# Side-chain replacements in a nanobody against prefoldin subunit beta

A helical surface that mixes hydrocarbon with polar groups sets a binder two tasks. It must cover nonpolar side chains closely while leaving nearby amides and charges with partners, whether protein or water. The site on prefoldin subunit beta considered here posed this problem, with phenylalanine, methionine and leucines lying among glutamines, glutamates and lysine.

Target sequence: MTDLTQEQRTMVAQFQMYQQQMQNLLMQKESMKIQEVELQRAIEELSVTKQVSAYKITGSIMVSKPVQELKKELEEAKEDIGVRLKSVEATEARFESKLKELQSKLTEALK

Starting nanobody (VHH) sequence: QVQLVESGGGLVQPGRSLRLSCAASGYKLQFNHNAWYRQAPGKQRELVASISFLDIANYADSVKGRFTISRDNGKNTVYLQMNSLKPEDTAVYYCNVGGRKYWGQGTQVTVSS

This is the structural model for those sequences.
């Protein structure tokens, strides 16, 4: 294996940094998608219930709320997650682009 | 949450071929070190093949020239093409990423003489 130049070692360090940031971002994205699915399931249950009120879990307590108010709150929360997911996806694309650039430069340098 | 799902194992006669697949979610295989390990009954798990983020592959001596590791970045999937299979290749094959951090459940390969 040929020894790496200082410039190449710097590129490897940058690659490793973006690789870690990408993995952290993917974990965040997965968590947000799970929250979105959970909100959708809750909205579906509230849409078919005959109950007038339901309970919202907030931290360690349960708060009674009218079904129509809770449904509206959950729909707004789901929309907010959708907007935030688009931001995460844009950042993911930017990190991917930087990783591909570094990968290409390192591959060429090691020919 | 990282998930790795291996497939493509089975029972084959010596001299035949199998292709193993490992599909990943929650992890970008393109930018990471990917590996295949195997564990035969009564033996320790051993590295079979690896591929770096620079597409540099390494192989255990026992499989060189017969096995080929490859990656499809679009499908986020790593493959192990196993040719000229021998009874000694009988093992559970595991997909591994992130050094020793993430493992699949494994797929059984049995080469019956």
């Amino acid at each position: 294996m040929t020894d790496l130049t200082q410039e190449q070692r710097t590129m490897v360090a940058q690659f490793q940094m973006y690789q870690q940031q990408m993995q952290n971002l993917l974990m965040q994205k997965e968590s947000m998608k799970i929250q979105e699915v959970e909100l959708q399931r809750a909205i579906e249950e509230l849409s078919v219930t005959k109950q007038v009120s339901a309970y919202k879990i907030t931290g360690s307590i349960m708060v009674s709320k009218p079904v129509q108010e809770l449904k509206k709150e959950l729909e707004e929360a789901k929309e907010d997650i959708g907007v935030r997911l688009k931001s995460v996806e844009a950042t993911e694309a930017r990190f991917e682009s930087k990783l591909k650039e570094l990968q290409s430069k390192l591959t060429e340098a090691l020919k | 949450q990282v998930q790795l799902v291996e497939s493509g194992g089975g029972l084959v006669q010596p001299g035949r071929s199998l292709r193993l697949s490992c599909a990943a979610s929650g992890y970008k295989l393109q930018f990471n070190h990917n590996a295949w390990y195997r564990q035969a009954p009564g033996k320790q798990r051993e590295l079979v093949a690896s591929i770096s983020f620079l597409d540099i592959a390494n192989y255990a001596d026992s499989v060189k020239g017969r096995f080929t590791i490859s990656r499809d970045n679009g499908k986020n999937t790593v493959y192990l093409q196993m040719n000229s299979l021998k009874p000694e290749d009988t093992a559970v094959y595991y997909c591994n990423v992130g050094g020793r951090k993430y493992w699949g459940q494994g797929t059984q390969v049995t080469v019956s003489s």

All structures were computed, and every statement about binding rests on a prediction for the interface, not on a measurement. Residues are numbered sequentially along each chain, without an antibody numbering scheme. Each round made replacements in the reference, meaning the best design up to that point, and was judged against it.

## CDR2 and positions outside the contact surface

Round 1 changed binder leucine 54 to tryptophan in CDR2, where the leucine had rested against target Leu106. The predicted effect was strongly negative. No reliable bound arrangement emerged, so new contacts could not be assigned. The broad, rigid indole may have been too much for a space that suited a branched aliphatic group. Leucine was retained.

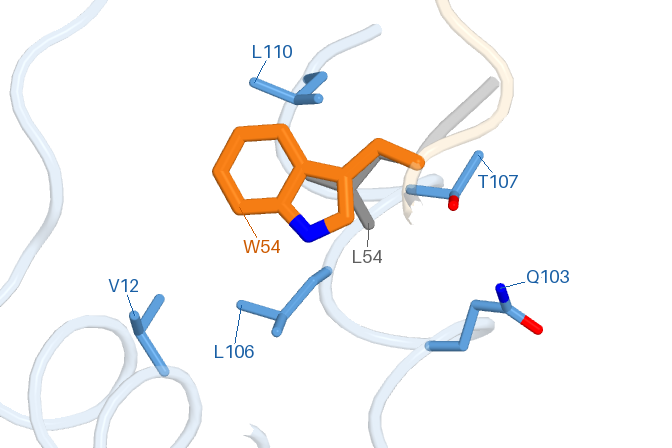
Leucine 54 to tryptophan beside target Gln103, Leu106, Thr107 and Leu110, with the old side chain gray, the new one orange and target residues blue. Here and below, any dashes link polar atoms that lie close in one sampled model; the discussion ignores those that don't recur across predictions.

In round 2, asparagine 58 to lysine altered a CDR2 residue that had no persistent contact with the target. The variant was predicted to bind better and became the reference. The lysine also stayed clear of the target, so the contacts did not explain the gain.

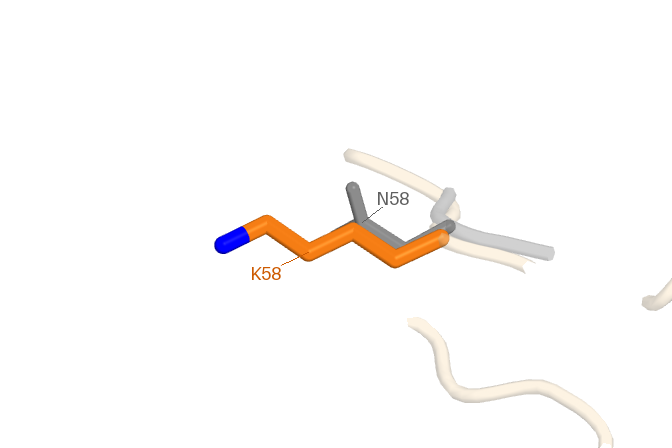
Asparagine 58 to lysine, with no target residue near enough to be drawn.

Round 3 took glycine 99 to glutamate in CDR3, another position outside the contact surface. Predicted binding was essentially unchanged, and glycine was kept. The added carboxylate found no lasting partner on the target and probably remained in solvent.

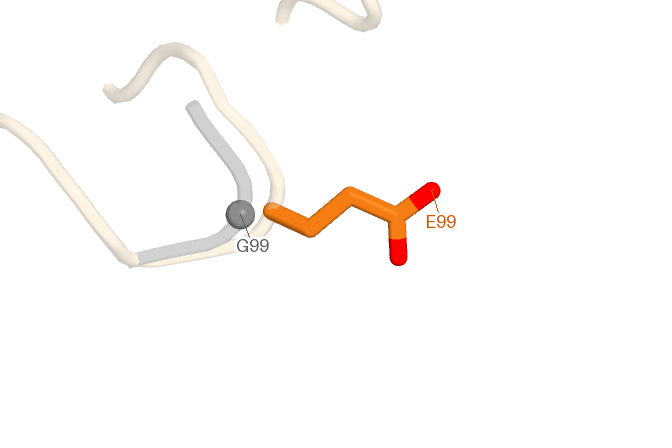
Glycine 99 to glutamate, with no target residue within drawing range.

The replacement in round 4 was phenylalanine 53 to asparagine. This CDR2 residue had lain against target Phe15 and Leu106, with its backbone hydrogen-bonded to Gln103. The change was predicted to destabilize the complex and was discarded. Asparagine preserved the backbone bond and the Phe15 contact but no longer reached Leu106. A polar amide, which is costly to strip of water, was probably a poor match for this nonpolar patch.

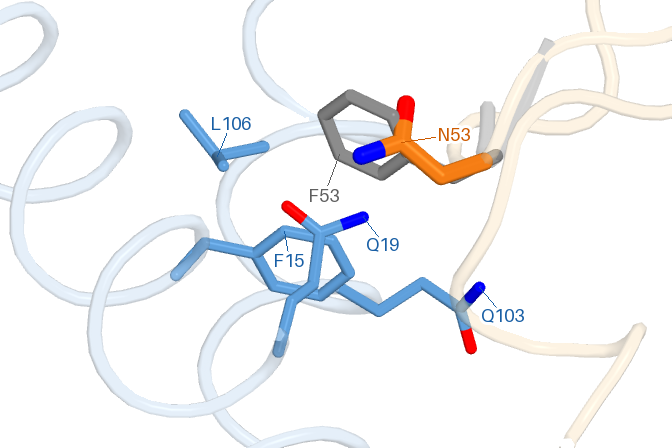
Phenylalanine 53 to asparagine among target Phe15, Gln19, Gln103 and Leu106.

## CDR1 and the neighboring loops

Round 5 combined lysine 28 to tyrosine, phenylalanine 53 to alanine and arginine 100 to lysine. In CDR1, Lys28 had touched target Leu26 and formed a salt bridge with Glu92. Phe53 had the contacts just described, and Arg100 in CDR3 had no regular ones. The result was a predicted gain, and all three replacements entered the reference.

Tyr28 lay across target Met22 and Leu26 and hydrogen-bonded to Glu92. Ala53 held on to Phe15 and the backbone bond to Gln103 but gave up Leu106, while Lys100 remained away from the target. Wider nonpolar coverage by the tyrosine was a plausible contribution, but no single replacement could be credited.

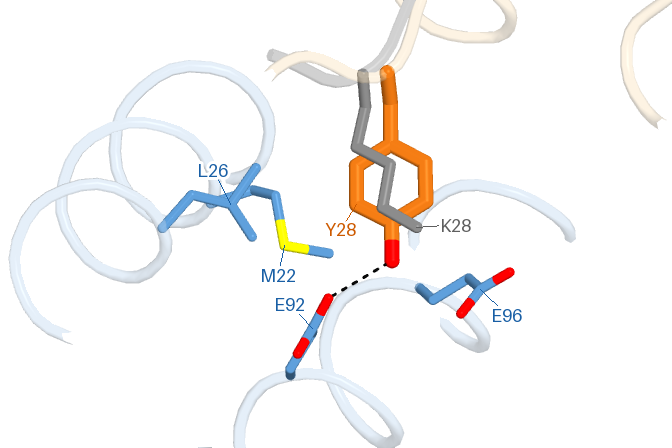
Lysine 28 to tyrosine near target Met22, Leu26, Glu92 and Glu96.

Round 6 changed tyrosine 28 to arginine, removing the ring that met target Met22 and Leu26 and the hydroxyl near Glu92. The predicted effect was neutral, so tyrosine stayed. Arginine touched Leu26 and made a salt bridge with Glu96, while a hydrogen bond from binder Gln30 to target Gln103 disappeared. Its long hydrocarbon stem and ion pair may have roughly compensated for the ring.

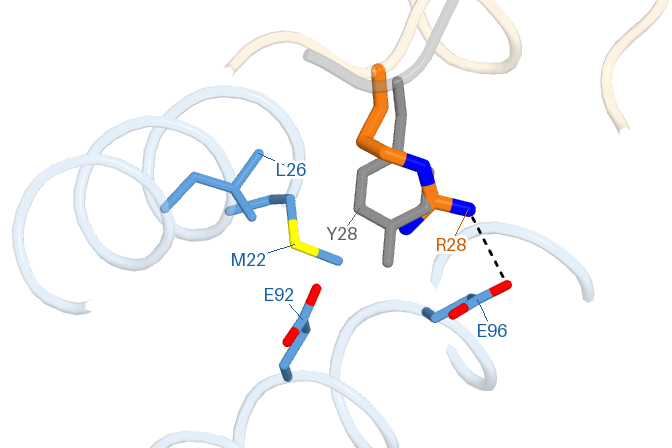
Tyrosine 28 to arginine near target Met22, Leu26, Glu92 and Glu96.

Glycine 26 to phenylalanine followed in round 7, at a CDR1 position whose backbone bonded to target Gln23. The variant was predicted to bind about as well as the reference and was not adopted. The backbone bond survived, the ring leaned on target Glu30, and the backbone of binder Gln1 also bonded to that glutamate. Covering a charged, probably exposed side chain with a phenyl ring apparently offered little.

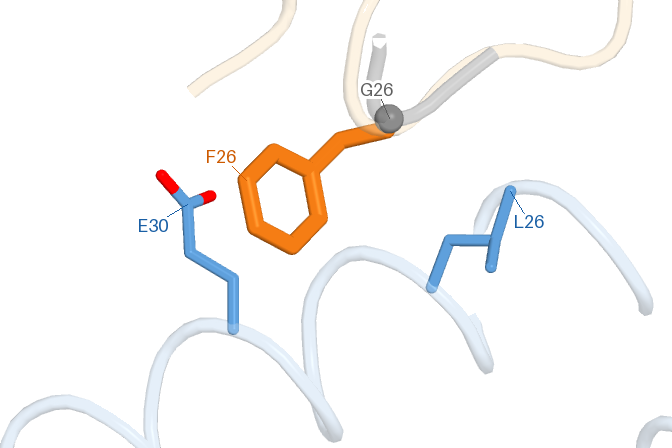
Glycine 26 to phenylalanine next to target Leu26 and Glu30.

Round 8 introduced phenylalanine 31 to glycine. This CDR1 residue had nestled among target Phe15, Glu96, Leu99, Lys100 and Gln103, with a backbone hydrogen bond to Gln19. A large predicted loss followed, and the complex could not be modelled with confidence. Removing the side chain presumably vacated a central nonpolar space and loosened the loop. Phenylalanine remained.

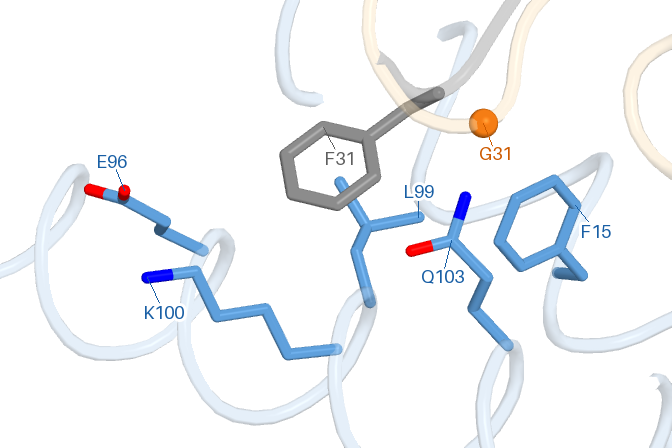
Phenylalanine 31 to glycine, laid onto the earlier design's pose, with target Phe15, Glu96, Leu99, Lys100 and Gln103.

In round 9, phenylalanine 31 to methionine placed a flexible nonpolar chain at the position with those same contacts. This was predicted to destabilize the complex greatly and was rejected. Methionine kept the contacts except that with Glu96. Binder Gln30 lost its hydrogen bonds to target Gln103, although binder Leu54 now touched Gln103 and the Tyr28 backbone bonded to target Gln23. Hydrophobicity alone seemed insufficient, suggesting that the flat, rigid shape of the ring mattered.

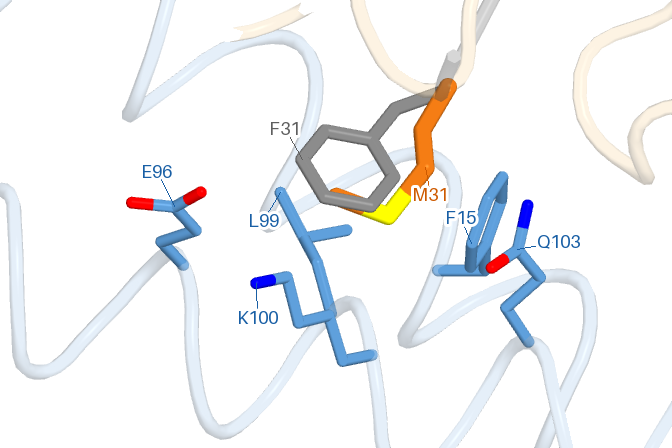
Methionine in place of phenylalanine 31, surrounded by target Phe15, Glu96, Leu99, Lys100 and Gln103.

Round 10 changed glutamine 30 to glycine, at a CDR1 residue that had bonded to target Gln103 through both backbone and side chain. The replacement was expected to help and was carried forward.

Glycine made no lasting contact itself, but the interface shifted around it. The backbones of binder Gly26 and Tyr28 gained hydrogen bonds to target Glu30 and Gln23, respectively, and binder Leu54 traded Leu106 for Gln103. Binder Tyr27 left Gln23, and Tyr28 lost its bond to Glu92. Glycine permits backbone conformations that other residues resist, which may have let the loop settle more favorably.

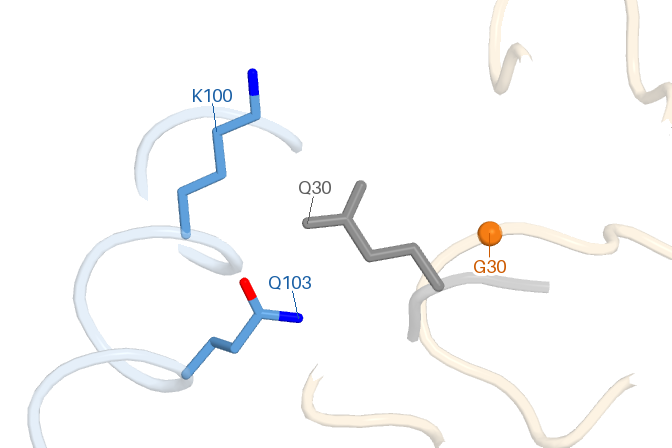
Glutamine 30 to glycine beside target Lys100 and Gln103.

## Contacts around target Gln19, Gln23 and Gln103

Round 11 took tyrosine 28 to serine. In this reference the tyrosine rested on target Met22, with its backbone bonded to Gln23. The variant was predicted to bind far worse and was dropped. Serine retained the backbone bond and touched Gln23 but lost Met22. It was probably too short to cover the nonpolar surface that tyrosine, lysine and arginine had each reached in part.

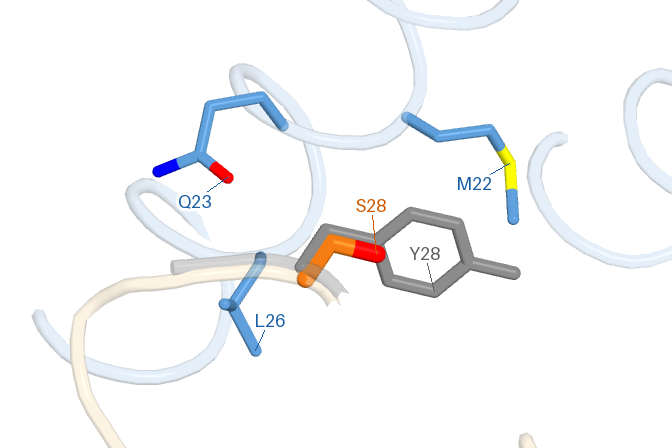
Tyrosine 28 to serine with target Met22, Gln23 and Leu26.

Round 12 made the replacement leucine 54 to histidine, where the leucine now lay against target Gln103. It was expected to hurt severely, and leucine was kept. As with tryptophan, no dependable placement on the target was found. The two results suggested that a flat ring bearing polar nitrogen suited this position poorly, even when the ring was small.

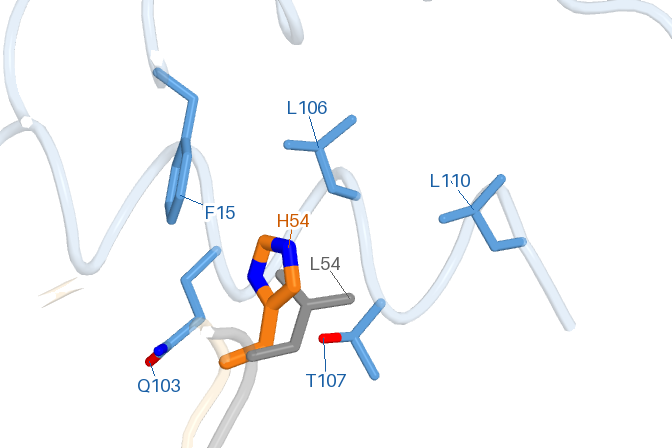
Leucine 54 to histidine, laid onto the earlier design's pose, near target Phe15, Gln103, Leu106, Thr107 and Leu110.

Aspartate 55 to glutamate, in round 13, lengthened a CDR2 side chain that both touched and hydrogen-bonded to target Gln103. The predicted effect was negative, and aspartate stayed. Glutamate still touched Gln103 but lost the bond. Because the charge was the same, the likely cause was an extra methylene carrying the carboxylate out of position.

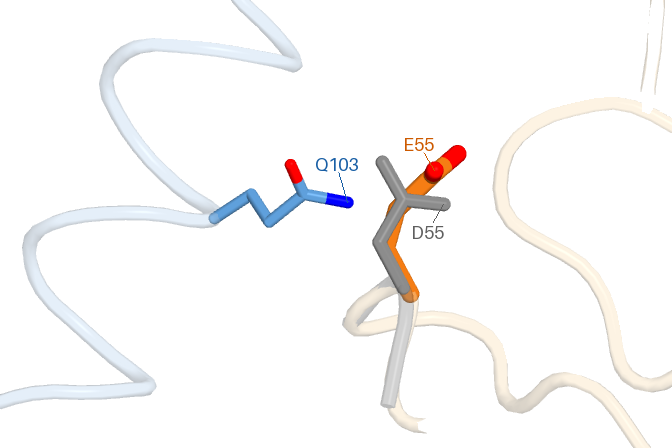
Aspartate 55 to glutamate facing target Gln103.

Round 14 changed phenylalanine 31 to isoleucine, at the residue still enclosed by target Phe15, Glu96, Leu99, Lys100 and Gln103. The predicted loss was large, and the variant was set aside. Its binding mode was too uncertain for contacts to be read. A shorter side chain that branches near the backbone probably could not fill the space of a phenyl ring, in keeping with the glycine and methionine results.

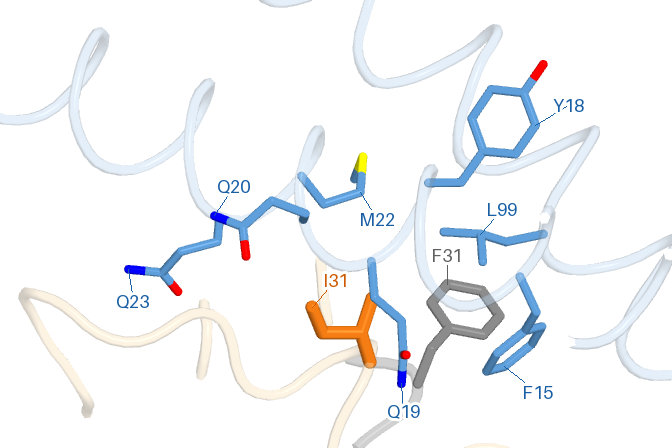
Phenylalanine 31 to isoleucine, laid onto the earlier design's pose, with target Phe15, Gln19, Met22, Gln23 and Leu99 among the residues drawn.

In round 15, tyrosine 28 to asparagine exchanged the ring lying on target Met22 for a small amide. The complex was predicted to be strongly destabilized, so tyrosine was retained. Asparagine kept only the backbone bond to Gln23, and renewed contact between binder Leu54 and target Leu106 did not compensate. Like serine, it appeared too short and polar for this surface.

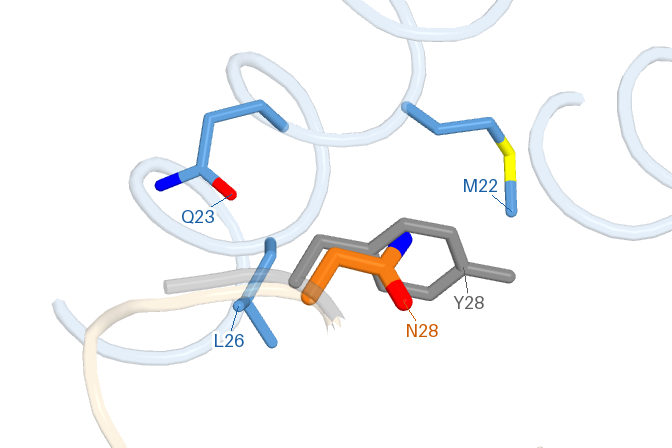
Tyrosine 28 to asparagine with target Met22, Gln23 and Leu26.

Round 16 changed asparagine 32 to histidine in CDR1, where the asparagine had hydrogen-bonded to target Gln19. The variant was predicted to bind worse and was not kept. Histidine touched Gln19 without bonding to it, probably because the bulkier ring could not present its nitrogens where the amide had fitted.

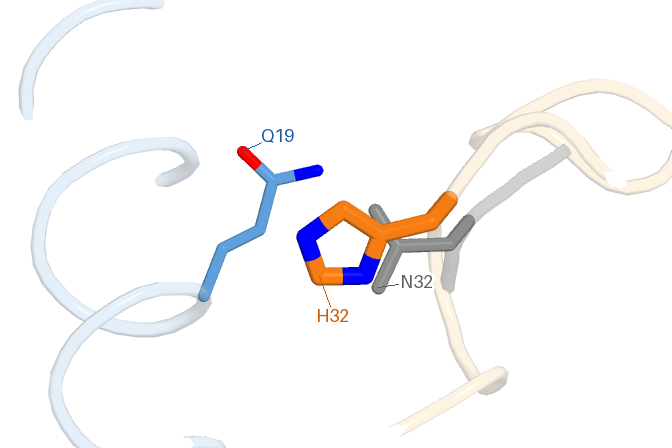
Asparagine 32 to histidine beside target Gln19.

## The assembled interface

The best design overall came from round 10. It differed from the start by Tyr28, Gly30, Ala53, Lys58 and Lys100, had a confidently modelled interface, and was predicted to bind far better.

Final nanobody sequence: QVQLVESGGGLVQPGRSLRLSCAASGYYLGFNHNAWYRQAPGKQRELVASISALDIAKYADSVKGRFTISRDNGKNTVYLQMNSLKPEDTAVYYCNVGGKKYWGQGTQVTVSS

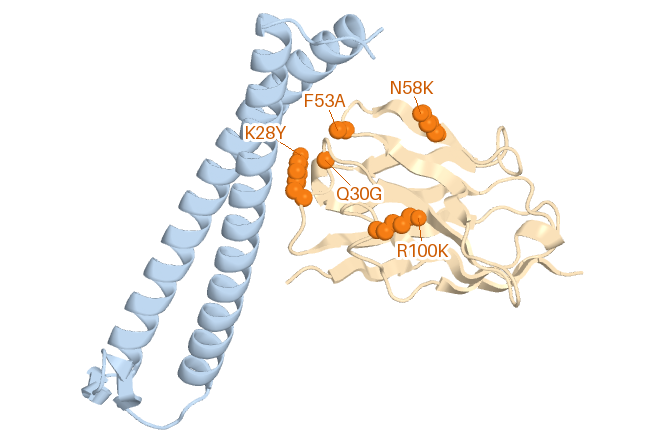
The whole final complex, with the target pale blue, the binder pale orange and side chains that differ from the start shown as orange spheres.

## What the site asks of a binder

The predictions favored an interface carried by CDR1 and CDR2, centered on binder Phe31 against target Phe15, Leu99 and their neighbors. Position 28 needed a long side chain able to cover target Met22 or Leu26, with tyrosine and arginine comparable. Leucine was preferred at 54. Alanine at 53 maintained contact with target Phe15, although its own effect was never isolated.

Around this core, the predictions favored short polar side chains, with binder Asn32 bonding to target Gln19 and binder Asp55 to target Gln103. Backbone bonds from binder positions 26, 28, 31 and 53 completed the interface, and glycine was preferred to glutamine at 30. Lysine was favored at 58 for reasons the contacts did not reveal.

The choices to avoid, by these predictions, were glycine or aliphatic substitutes at 31, short polar residues at 28, asparagine at 53, tryptophan or histidine at 54, and larger replacements for the hydrogen-bonding residues at 32 and 55.